Engineer: The binder covers a stretch of strand and loop on nitrogen regulatory protein P-II 1, along with the edge of a nearby helix. It is a 65-residue minibinder.

The target sequence is: MKLITAVIQPTRLDEVSAALAEAGFTGLTITEVKGHGAQAGRTEYYRGTAYTVEFRTKIRIELLVGDGRLDDALAVITRAAKTGEIGDGKVWVTDVVETIRVRTGETGESAI

The starting binder is: GVEPYVELAKYKFSRLMPGDYVFKKGEPYGDNYYFPFWDRKERRNVILVMNKKGWVLRVLRPKRQ

Computed backbone of the complex, before any changes:
Amino acid sequence: MKLITAVIQPTRLDEVSAALAEAGFTGLTITEVKGHGAQAGRTEYYRGTAYTVEFRTKIRIELLVGDGRLDDALAVITRAAKTGEIGDGKVWVTDVVETIRVRTGETGESAI
Amino acid sequence: GVEPYVELAKYKFSRLMPGDYVFKKGEPYGDNYYFPFWDRKERRNVILVMNKKGWVLRVLRPKRQ
């Protein structure tokens, strides 16, 4: 079992979630998070006044996948999240030792 | 318009920004909604930028000078 964690731009969430659903991946956890990255400190003008970007918000997506579906899920996420601009985010994968479906007690891949 | 998003903006701002702020009037600006909040401690406006789907995109502080 693997956990995919993706931090993406909020404007890409609808496309990423739709693409994952179309590919048969369901059960996303979605969290709005503060991002402090390469875009921090950039200047923006609003009504003639210069502002500094304090932070940008990002969306954190978490998805459990079986080992055999990992590459497909990563491809779906990265293609759908990409804009080509700085701040597109990152995706990383962690090992999951155990998964348990709370309702049934099912473990491992049966639990997702 | 911006009006249906005012309470959402206040809510999201309070979760993102600790401190003592007074909401000012929000407005559409460019492709987004801009919500100024007056920081009573620092005596400056802080701007929450939200897209038209209700996602916060960024928070802005005035540049010094």
């Amino acid at each position: 079992m693997k956990l995919i964690t993706a931090v993406i731009q909020p404007t890409r969430l609808d496309e990423v979630s739709a693409a994952l659903a179309e590919a048969g991946f369901t059960g996303l956890t979605i969290t709005e998070v503060k991002g402090h990255g390469a875009q921090a400190g950039r200047t923006e003008y609003y009504r003639g006044t210069a502002y500094t970007v304090e932070f940008r918000t990002k969306i954190r997506i978490e998805l459990l996948v079986g080992d055999g579906r990992l590459d497909d899920a990563l491809a779906v996420i990265t293609r759908a999240a990409k804009t080509g601009e700085i701040g597109d985010g990152k995706v990383w994968v962690t090992d999951v030792v155990e998964t348990i479906r709370v309702r049934t007690g099912e473990t491992g891949e049966s639990a997702i | 318009g911006v009006e249906p998003y005012v309470e959402l903006a206040k809510y999201k701002f309070s979760r993102l920004m600790p401190g003592d702020y007074v909401f000012k009037k929000g407005e559409p600006y460019g492709d987004n909604y801009y919500f100024p909040f007056w920081d009573r401690k620092e005596r400056r406006n802080v701007i929450l930028v939200m897209n038209k789907k209700g996602w916060v995109l960024r928070v802005l502080r005035p540049k010094r000078q």

Analyst: Every structure and outcome here comes from computation, with no experiment behind it. Each candidate is compared with the parent sequence, meaning the best design up to that point.

Engineer: Take Asn51Trp. This binder loop residue only grazes the target's Thr11.

Analyst: The mutation is predicted to be advantageous and joins the parent sequence. Tryptophan rests against Thr11, and its broad ring probably covers surface that the short asparagine leaves exposed.

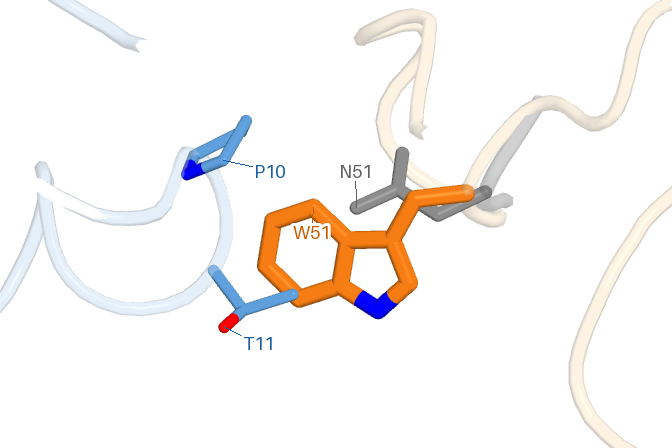
Asn51Trp beside target Pro10 and Thr11, with the old side chain gray, the new one orange and target residues blue. In every panel, a dashed line is a polar contact in that particular model; some don't hold up in repeat predictions, and the text doesn't count them.

Engineer: What about Leu16Arg? In the binder's first helix, leucine lies against target Lys34 and Phe55, and its backbone hydrogen-bonds to Lys34.

Analyst: The modelled interaction gets much weaker. Arginine forms a salt bridge with target Glu32 but gives up leucine's contacts. The binder's Lys12 and Val56 also lose Glu32, and its Met17 loses Phe55. One new ion pair seems poor compensation for disturbing this cluster.

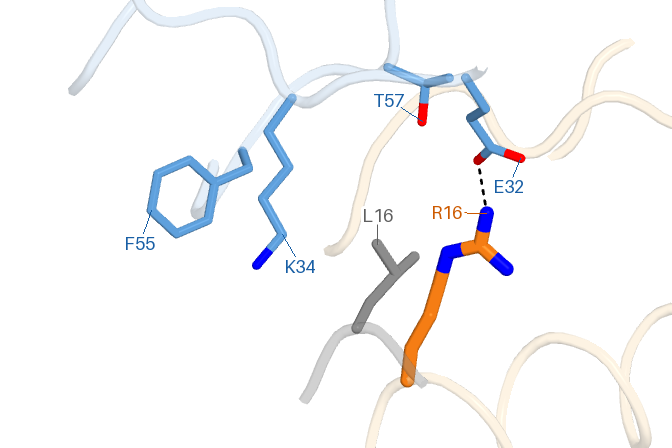
Leu16Arg with target Glu32, Lys34, Phe55 and Thr57.

Engineer: And Leu60Ala, in the binder's last strand? Leucine touches target Glu44, Tyr51 and Val53.

Analyst: This candidate underperforms in silico. Alanine reaches only Tyr51, and the binder's Lys63 slips off that ring. A methyl group is probably too small to fill the space.

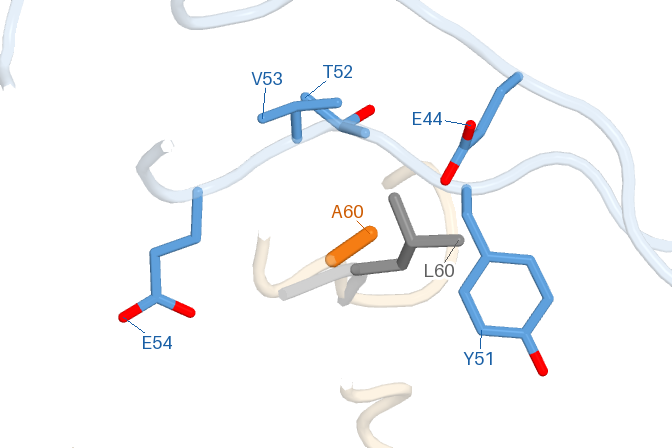
Leu60Ala with target Glu44, Tyr51 and Val53.

Engineer: Consider Lys63Ser, just past that strand. Lysine hydrogen-bonds to target Thr43, touches Ala50 and Tyr51, and pairs with Ala50 through its backbone.

Analyst: It is predicted to be harmless but brings no gain, so lysine stays. Serine keeps the backbone pairing and trades Thr43 for hydrogen bonds along target Ala50, Tyr51 and Thr52. The two arrangements may simply balance.

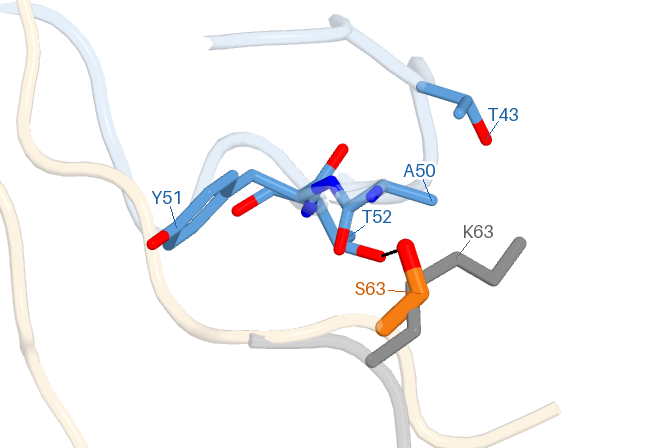
Lys63Ser with target Thr43, Ala50, Tyr51 and Thr52.

Engineer: How does Tyr34His fare? From the binder's third strand, tyrosine hydrogen-bonds to target Glu44 and leans on Tyr46.

Analyst: The modelled interaction is about unchanged, and tyrosine is retained. Histidine still meets Tyr46, though the Glu44 bond goes, as does the bond from binder Tyr29 to the backbone of target Arg47. The ring contact may be the more useful part.

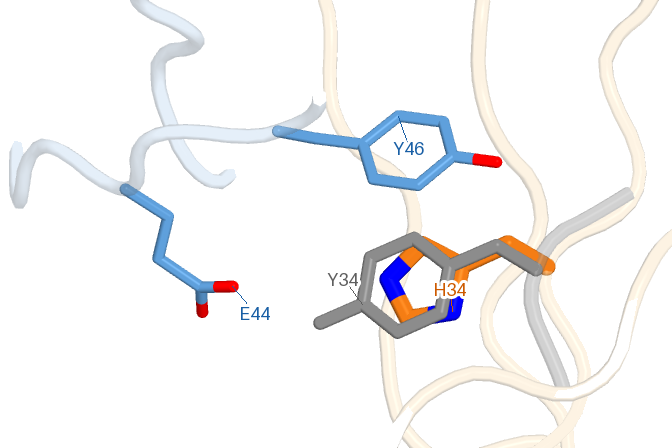
Tyr34His with target Glu44 and Tyr46.

Engineer: Now Leu57Val + Val59Leu, both in the last strand. Leu57 touches target Pro10 and pairs with the Thr57 backbone. Val59 pairs with and lies against target Glu54 and Phe55.

Analyst: Together they are predicted to be harmful. Both keep those contacts, and Val57 adds a backbone hydrogen bond to Thr57, but the binder's Met17 loses Phe55. The altered shapes may fit less snugly, though neither mutation can be blamed alone.

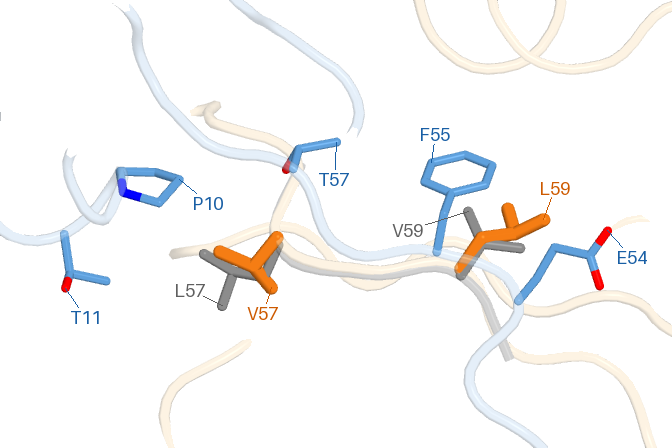
Leu57Val + Val59Leu with target Pro10, Glu54, Phe55 and Thr57.

Engineer: What of Val6Ile + Trp55Arg? Val6, in the first helix, has no lasting target contact. Trp55, in a loop, covers target Pro10, Leu13, Glu32 and Ile59.

Analyst: The pair outperforms the parent sequence in silico, and both are carried forward. Ile6 also makes no lasting contact. Arg55 keeps Pro10 and Leu13, hydrogen-bonds to the Pro10 backbone, and takes over a salt bridge with target Asp14 from binder Lys53. Binder Val56 loses its backbone bonds to target Glu32 and Thr57. Arginine's long stem and charged tip plausibly suit this mixed patch, but this candidate cannot separate the two mutations.

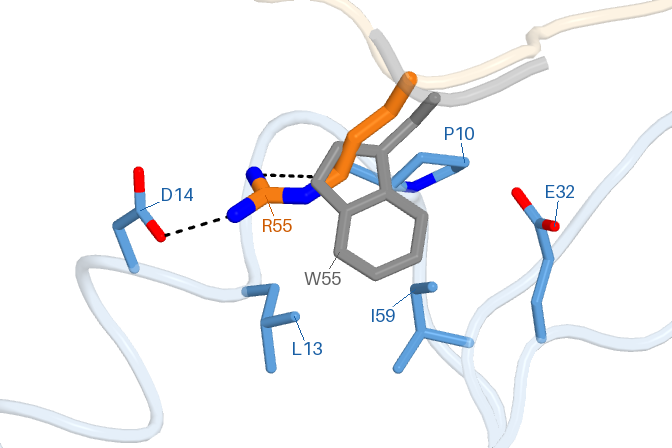
Trp55Arg with target Pro10, Leu13, Asp14, Glu32 and Ile59.

Engineer: Next is Pro62Lys. At the end of the last strand, proline touches target Tyr51.

Analyst: The modelled interaction gets stronger, so Lys62 enters the parent sequence. It reaches both Thr49 and Tyr51 on the target. Binder Asn45 now meets Tyr51 too, and Val56 regains its Thr57 bond, although a few contacts elsewhere lapse. Lysine forms no salt bridge, so its reach or a freer backbone is the likelier explanation.

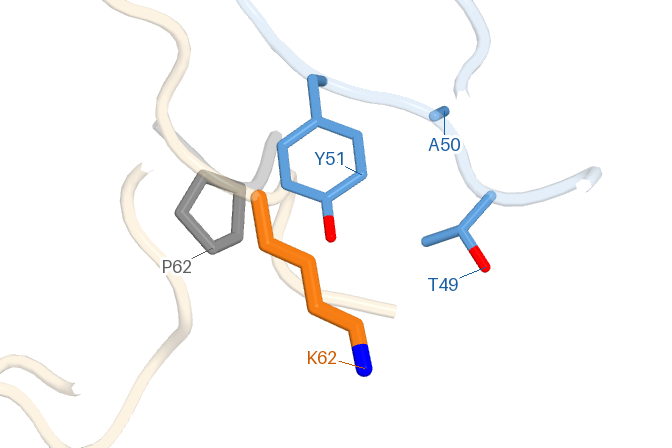
Pro62Lys with target Thr49, Ala50 and Tyr51.

Engineer: And Arg58Lys, in the same strand? Arginine forms a salt bridge with target Glu44 and lies against the like-charged Arg56.

Analyst: The swap is predicted to be tolerated, without benefit, and arginine remains. Lysine reproduces those contacts, which suggests either positive side chain serves.

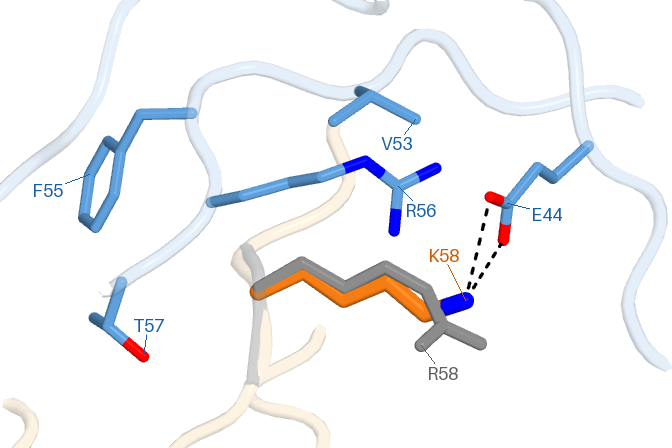
Arg58Lys with target Glu44 and Arg56.

Engineer: Suppose we take Arg55Trp, leaving Ile6 in place. Arginine currently engages target Pro10, Leu13 and Asp14.

Analyst: That reversal is predicted to be damaging. Tryptophan recovers Glu32 and Ile59, and binder Lys53 returns to Asp14, but arginine's own salt bridge and its bond to the Pro10 backbone disappear. This isolates position 55 and suggests those polar contacts outweigh broader nonpolar coverage.

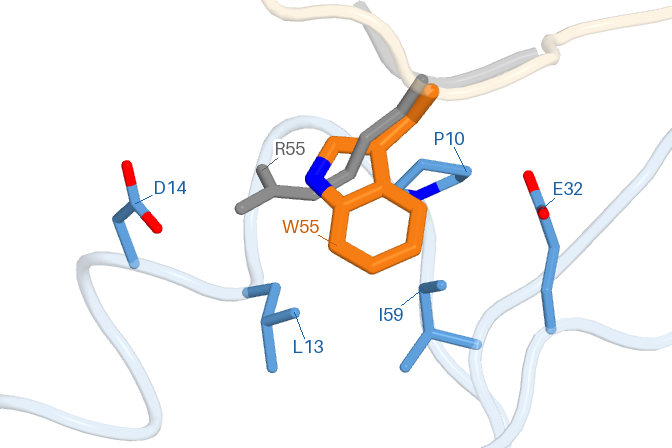
Arg55Trp with target Pro10, Leu13, Asp14, Glu32 and Ile59.

Engineer: What happens with Leu57Glu? Leucine sits against target Pro10 while its backbone pairs with Thr57.

Analyst: It underperforms badly in silico. Glutamate keeps the pairing and gains a salt bridge with target Arg56, yet leaves Pro10. Binder Trp51 picks up that proline, but apparently cannot replace leucine's nonpolar contact.

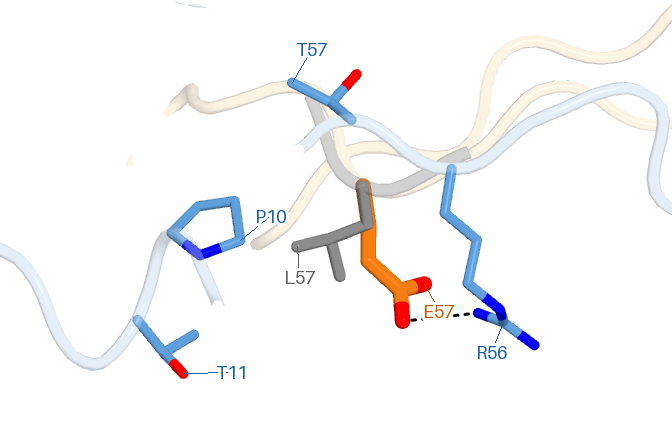
Leu57Glu with target Pro10, Arg56 and Thr57.

Engineer: And the opposite charge, Leu57Lys, replacing the same leucine beside Pro10?

Analyst: This is predicted to be very harmful. The backbone bonds survive, but lysine also leaves Pro10, and binder Arg55 loses target Leu13. With both charges faring poorly, the position probably needs a hydrophobic side chain.

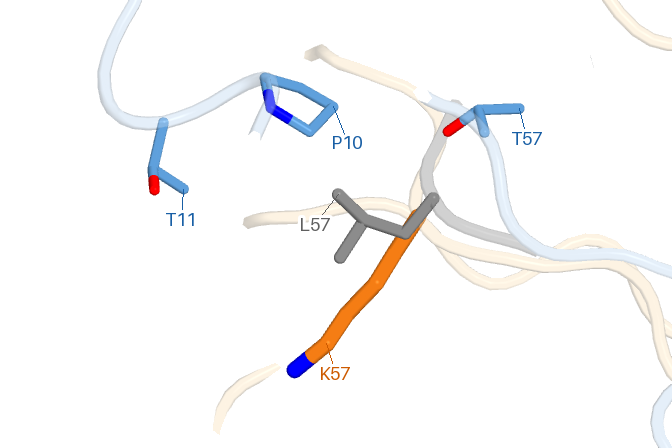
Leu57Lys with target Pro10, Thr11 and Thr57.

Engineer: How about Arg55Tyr + Val56Ile? Arg55 holds target Pro10, Leu13 and Asp14, while its loop neighbour Val56 touches and hydrogen-bonds to target Thr57.

Analyst: The modelled interaction gets weaker. Ile56 keeps valine's contacts. Tyr55 touches Pro10 and Leu13, but offers Asp14 only a hydrogen bond, leaving the salt bridge to binder Lys53, and drops the Pro10 backbone bond. That echoes the tryptophan result, though isoleucine could contribute.

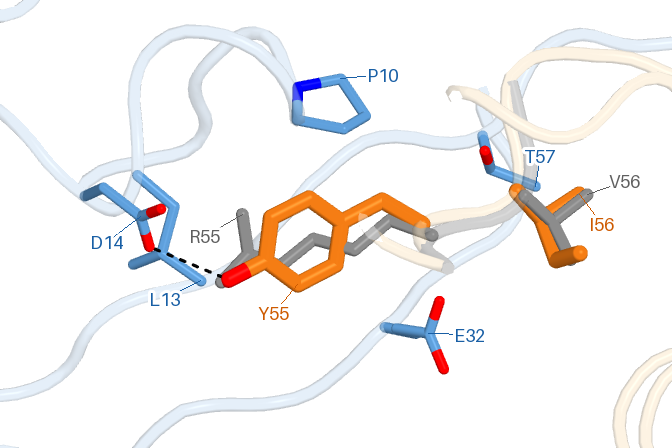
Arg55Tyr + Val56Ile with target Pro10, Leu13, Asp14 and Thr57.

Engineer: Then Val59Met? Valine pairs with the backbone of target Glu54 and Phe55 and touches the Phe55 ring.

Analyst: The prediction is essentially level, so valine stays. Methionine preserves the pairing and the ring contact, suggesting there is room for a longer, flexible nonpolar side chain.

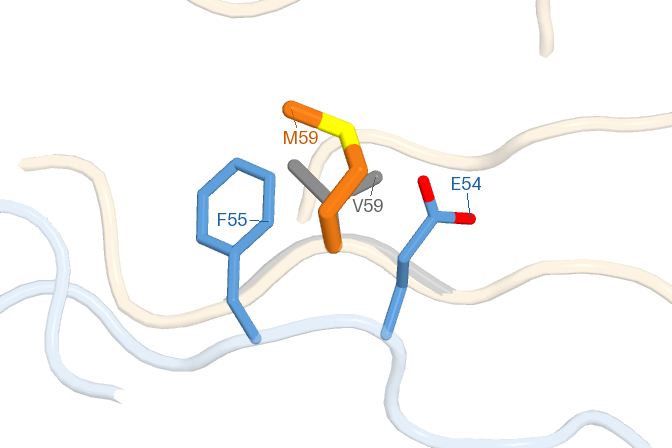
Val59Met with target Glu54 and Phe55.

Engineer: Consider Lys62Gln + Lys63Arg. Lys62 touches target Thr49 and Tyr51. Lys63 hydrogen-bonds to Thr43 and Ala50 and lies along Ala50, Tyr51 and Thr52.

Analyst: They are predicted to be tolerated, with no advantage, and both lysines remain. Nearly every contact persists except the one to Thr52. Glutamine's matching contacts support the idea that charge is not essential at 62.

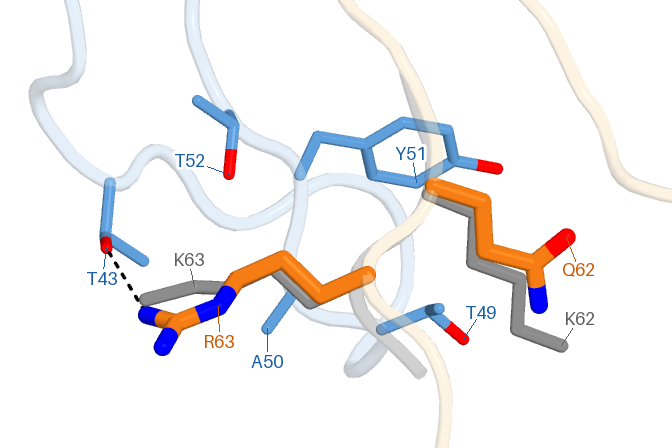
Lys62Gln + Lys63Arg with target Thr43, Thr49, Ala50, Tyr51 and Thr52.

Engineer: What about Glu27Trp + Tyr29Ile, in the binder's second strand? Both original residues touch target Tyr46. Glu27 also hydrogen-bonds to it and forms a salt bridge with Arg47, while Tyr29 lies against Arg47 and bonds to its backbone.

Analyst: This candidate underperforms in silico. Trp27 keeps the Tyr46 bond and touches both target residues, whereas Ile29 reaches only Tyr46. Losing both polar links to Arg47 is a likely cause, though the mutations' shares are unknown.

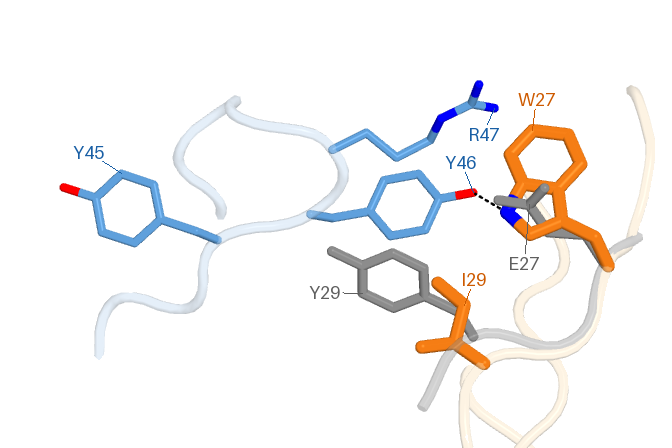
Glu27Trp + Tyr29Ile with target Tyr46 and Arg47.

Engineer: And Leu16Tyr + Arg55His? Leu16 rests on target Lys34 and Phe55, and Arg55 spans Pro10, Leu13 and Asp14.

Analyst: The combination is predicted to be damaging. Tyr16 keeps leucine's contacts, adds target Thr57 and hydrogen-bonds to Glu32, while His55 touches only Pro10. Losing arginine could explain the decline, as in earlier candidates, so tyrosine's own effect remains open.

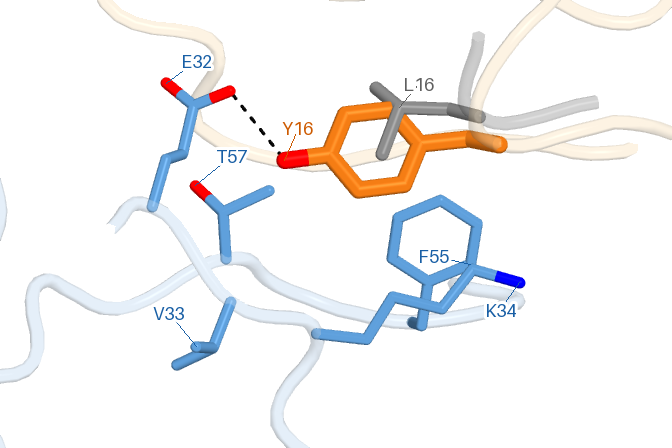
Leu16Tyr with target Glu32, Lys34, Phe55 and Thr57.

Engineer: Which design comes out best overall?

Analyst: The one carrying Val6Ile + Asn51Trp + Trp55Arg + Pro62Lys. Its modelled interaction is much stronger than the starting binder's, and its interface is predicted with confidence.

Its sequence is: GVEPYIELAKYKFSRLMPGDYVFKKGEPYGDNYYFPFWDRKERRNVILVMWKKGRVLRVLRKKRQ

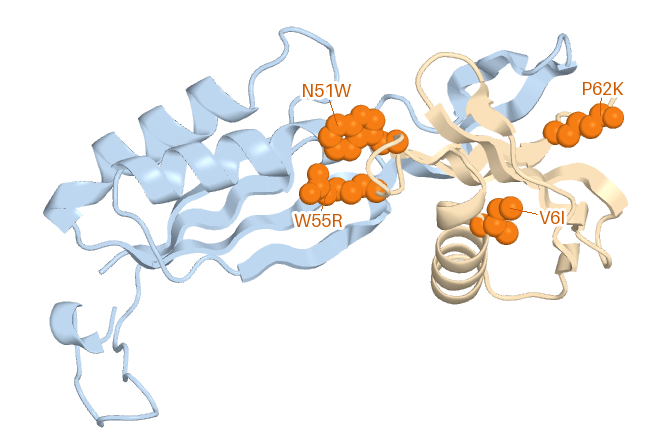
The whole final complex, with the target pale blue, the binder pale orange and side chains that differ from the start as orange spheres.

Engineer: So what does this target want from a binder?

Analyst: The predictions favor a binder strand, running from 57 to the adjoining residue 63, that pairs with the target backbone between Ala50 and Thr57. They favor leucine at binder 57 against target Pro10, at 60 against Tyr51 and Val53, and at 16 against Lys34 and Phe55. Near the target helix, they favor tryptophan at binder 51 over Thr11, and arginine at 55, which reaches both Asp14 and the Pro10 backbone. Binder Glu27 and Tyr29 are best kept together against target Tyr46 and Arg47.

There is more freedom elsewhere on the binder: either tested ring at 34, arginine or lysine at 58, valine or methionine at 59, a long polar residue in place of proline at 62, and several polar options at 63. The predictions argue against either charge at 57, arginine at 16, shrinking 60 to alanine and aromatic replacements at 55. At 16 and 57 especially, a new salt bridge does not appear to repay the loss of a nonpolar contact.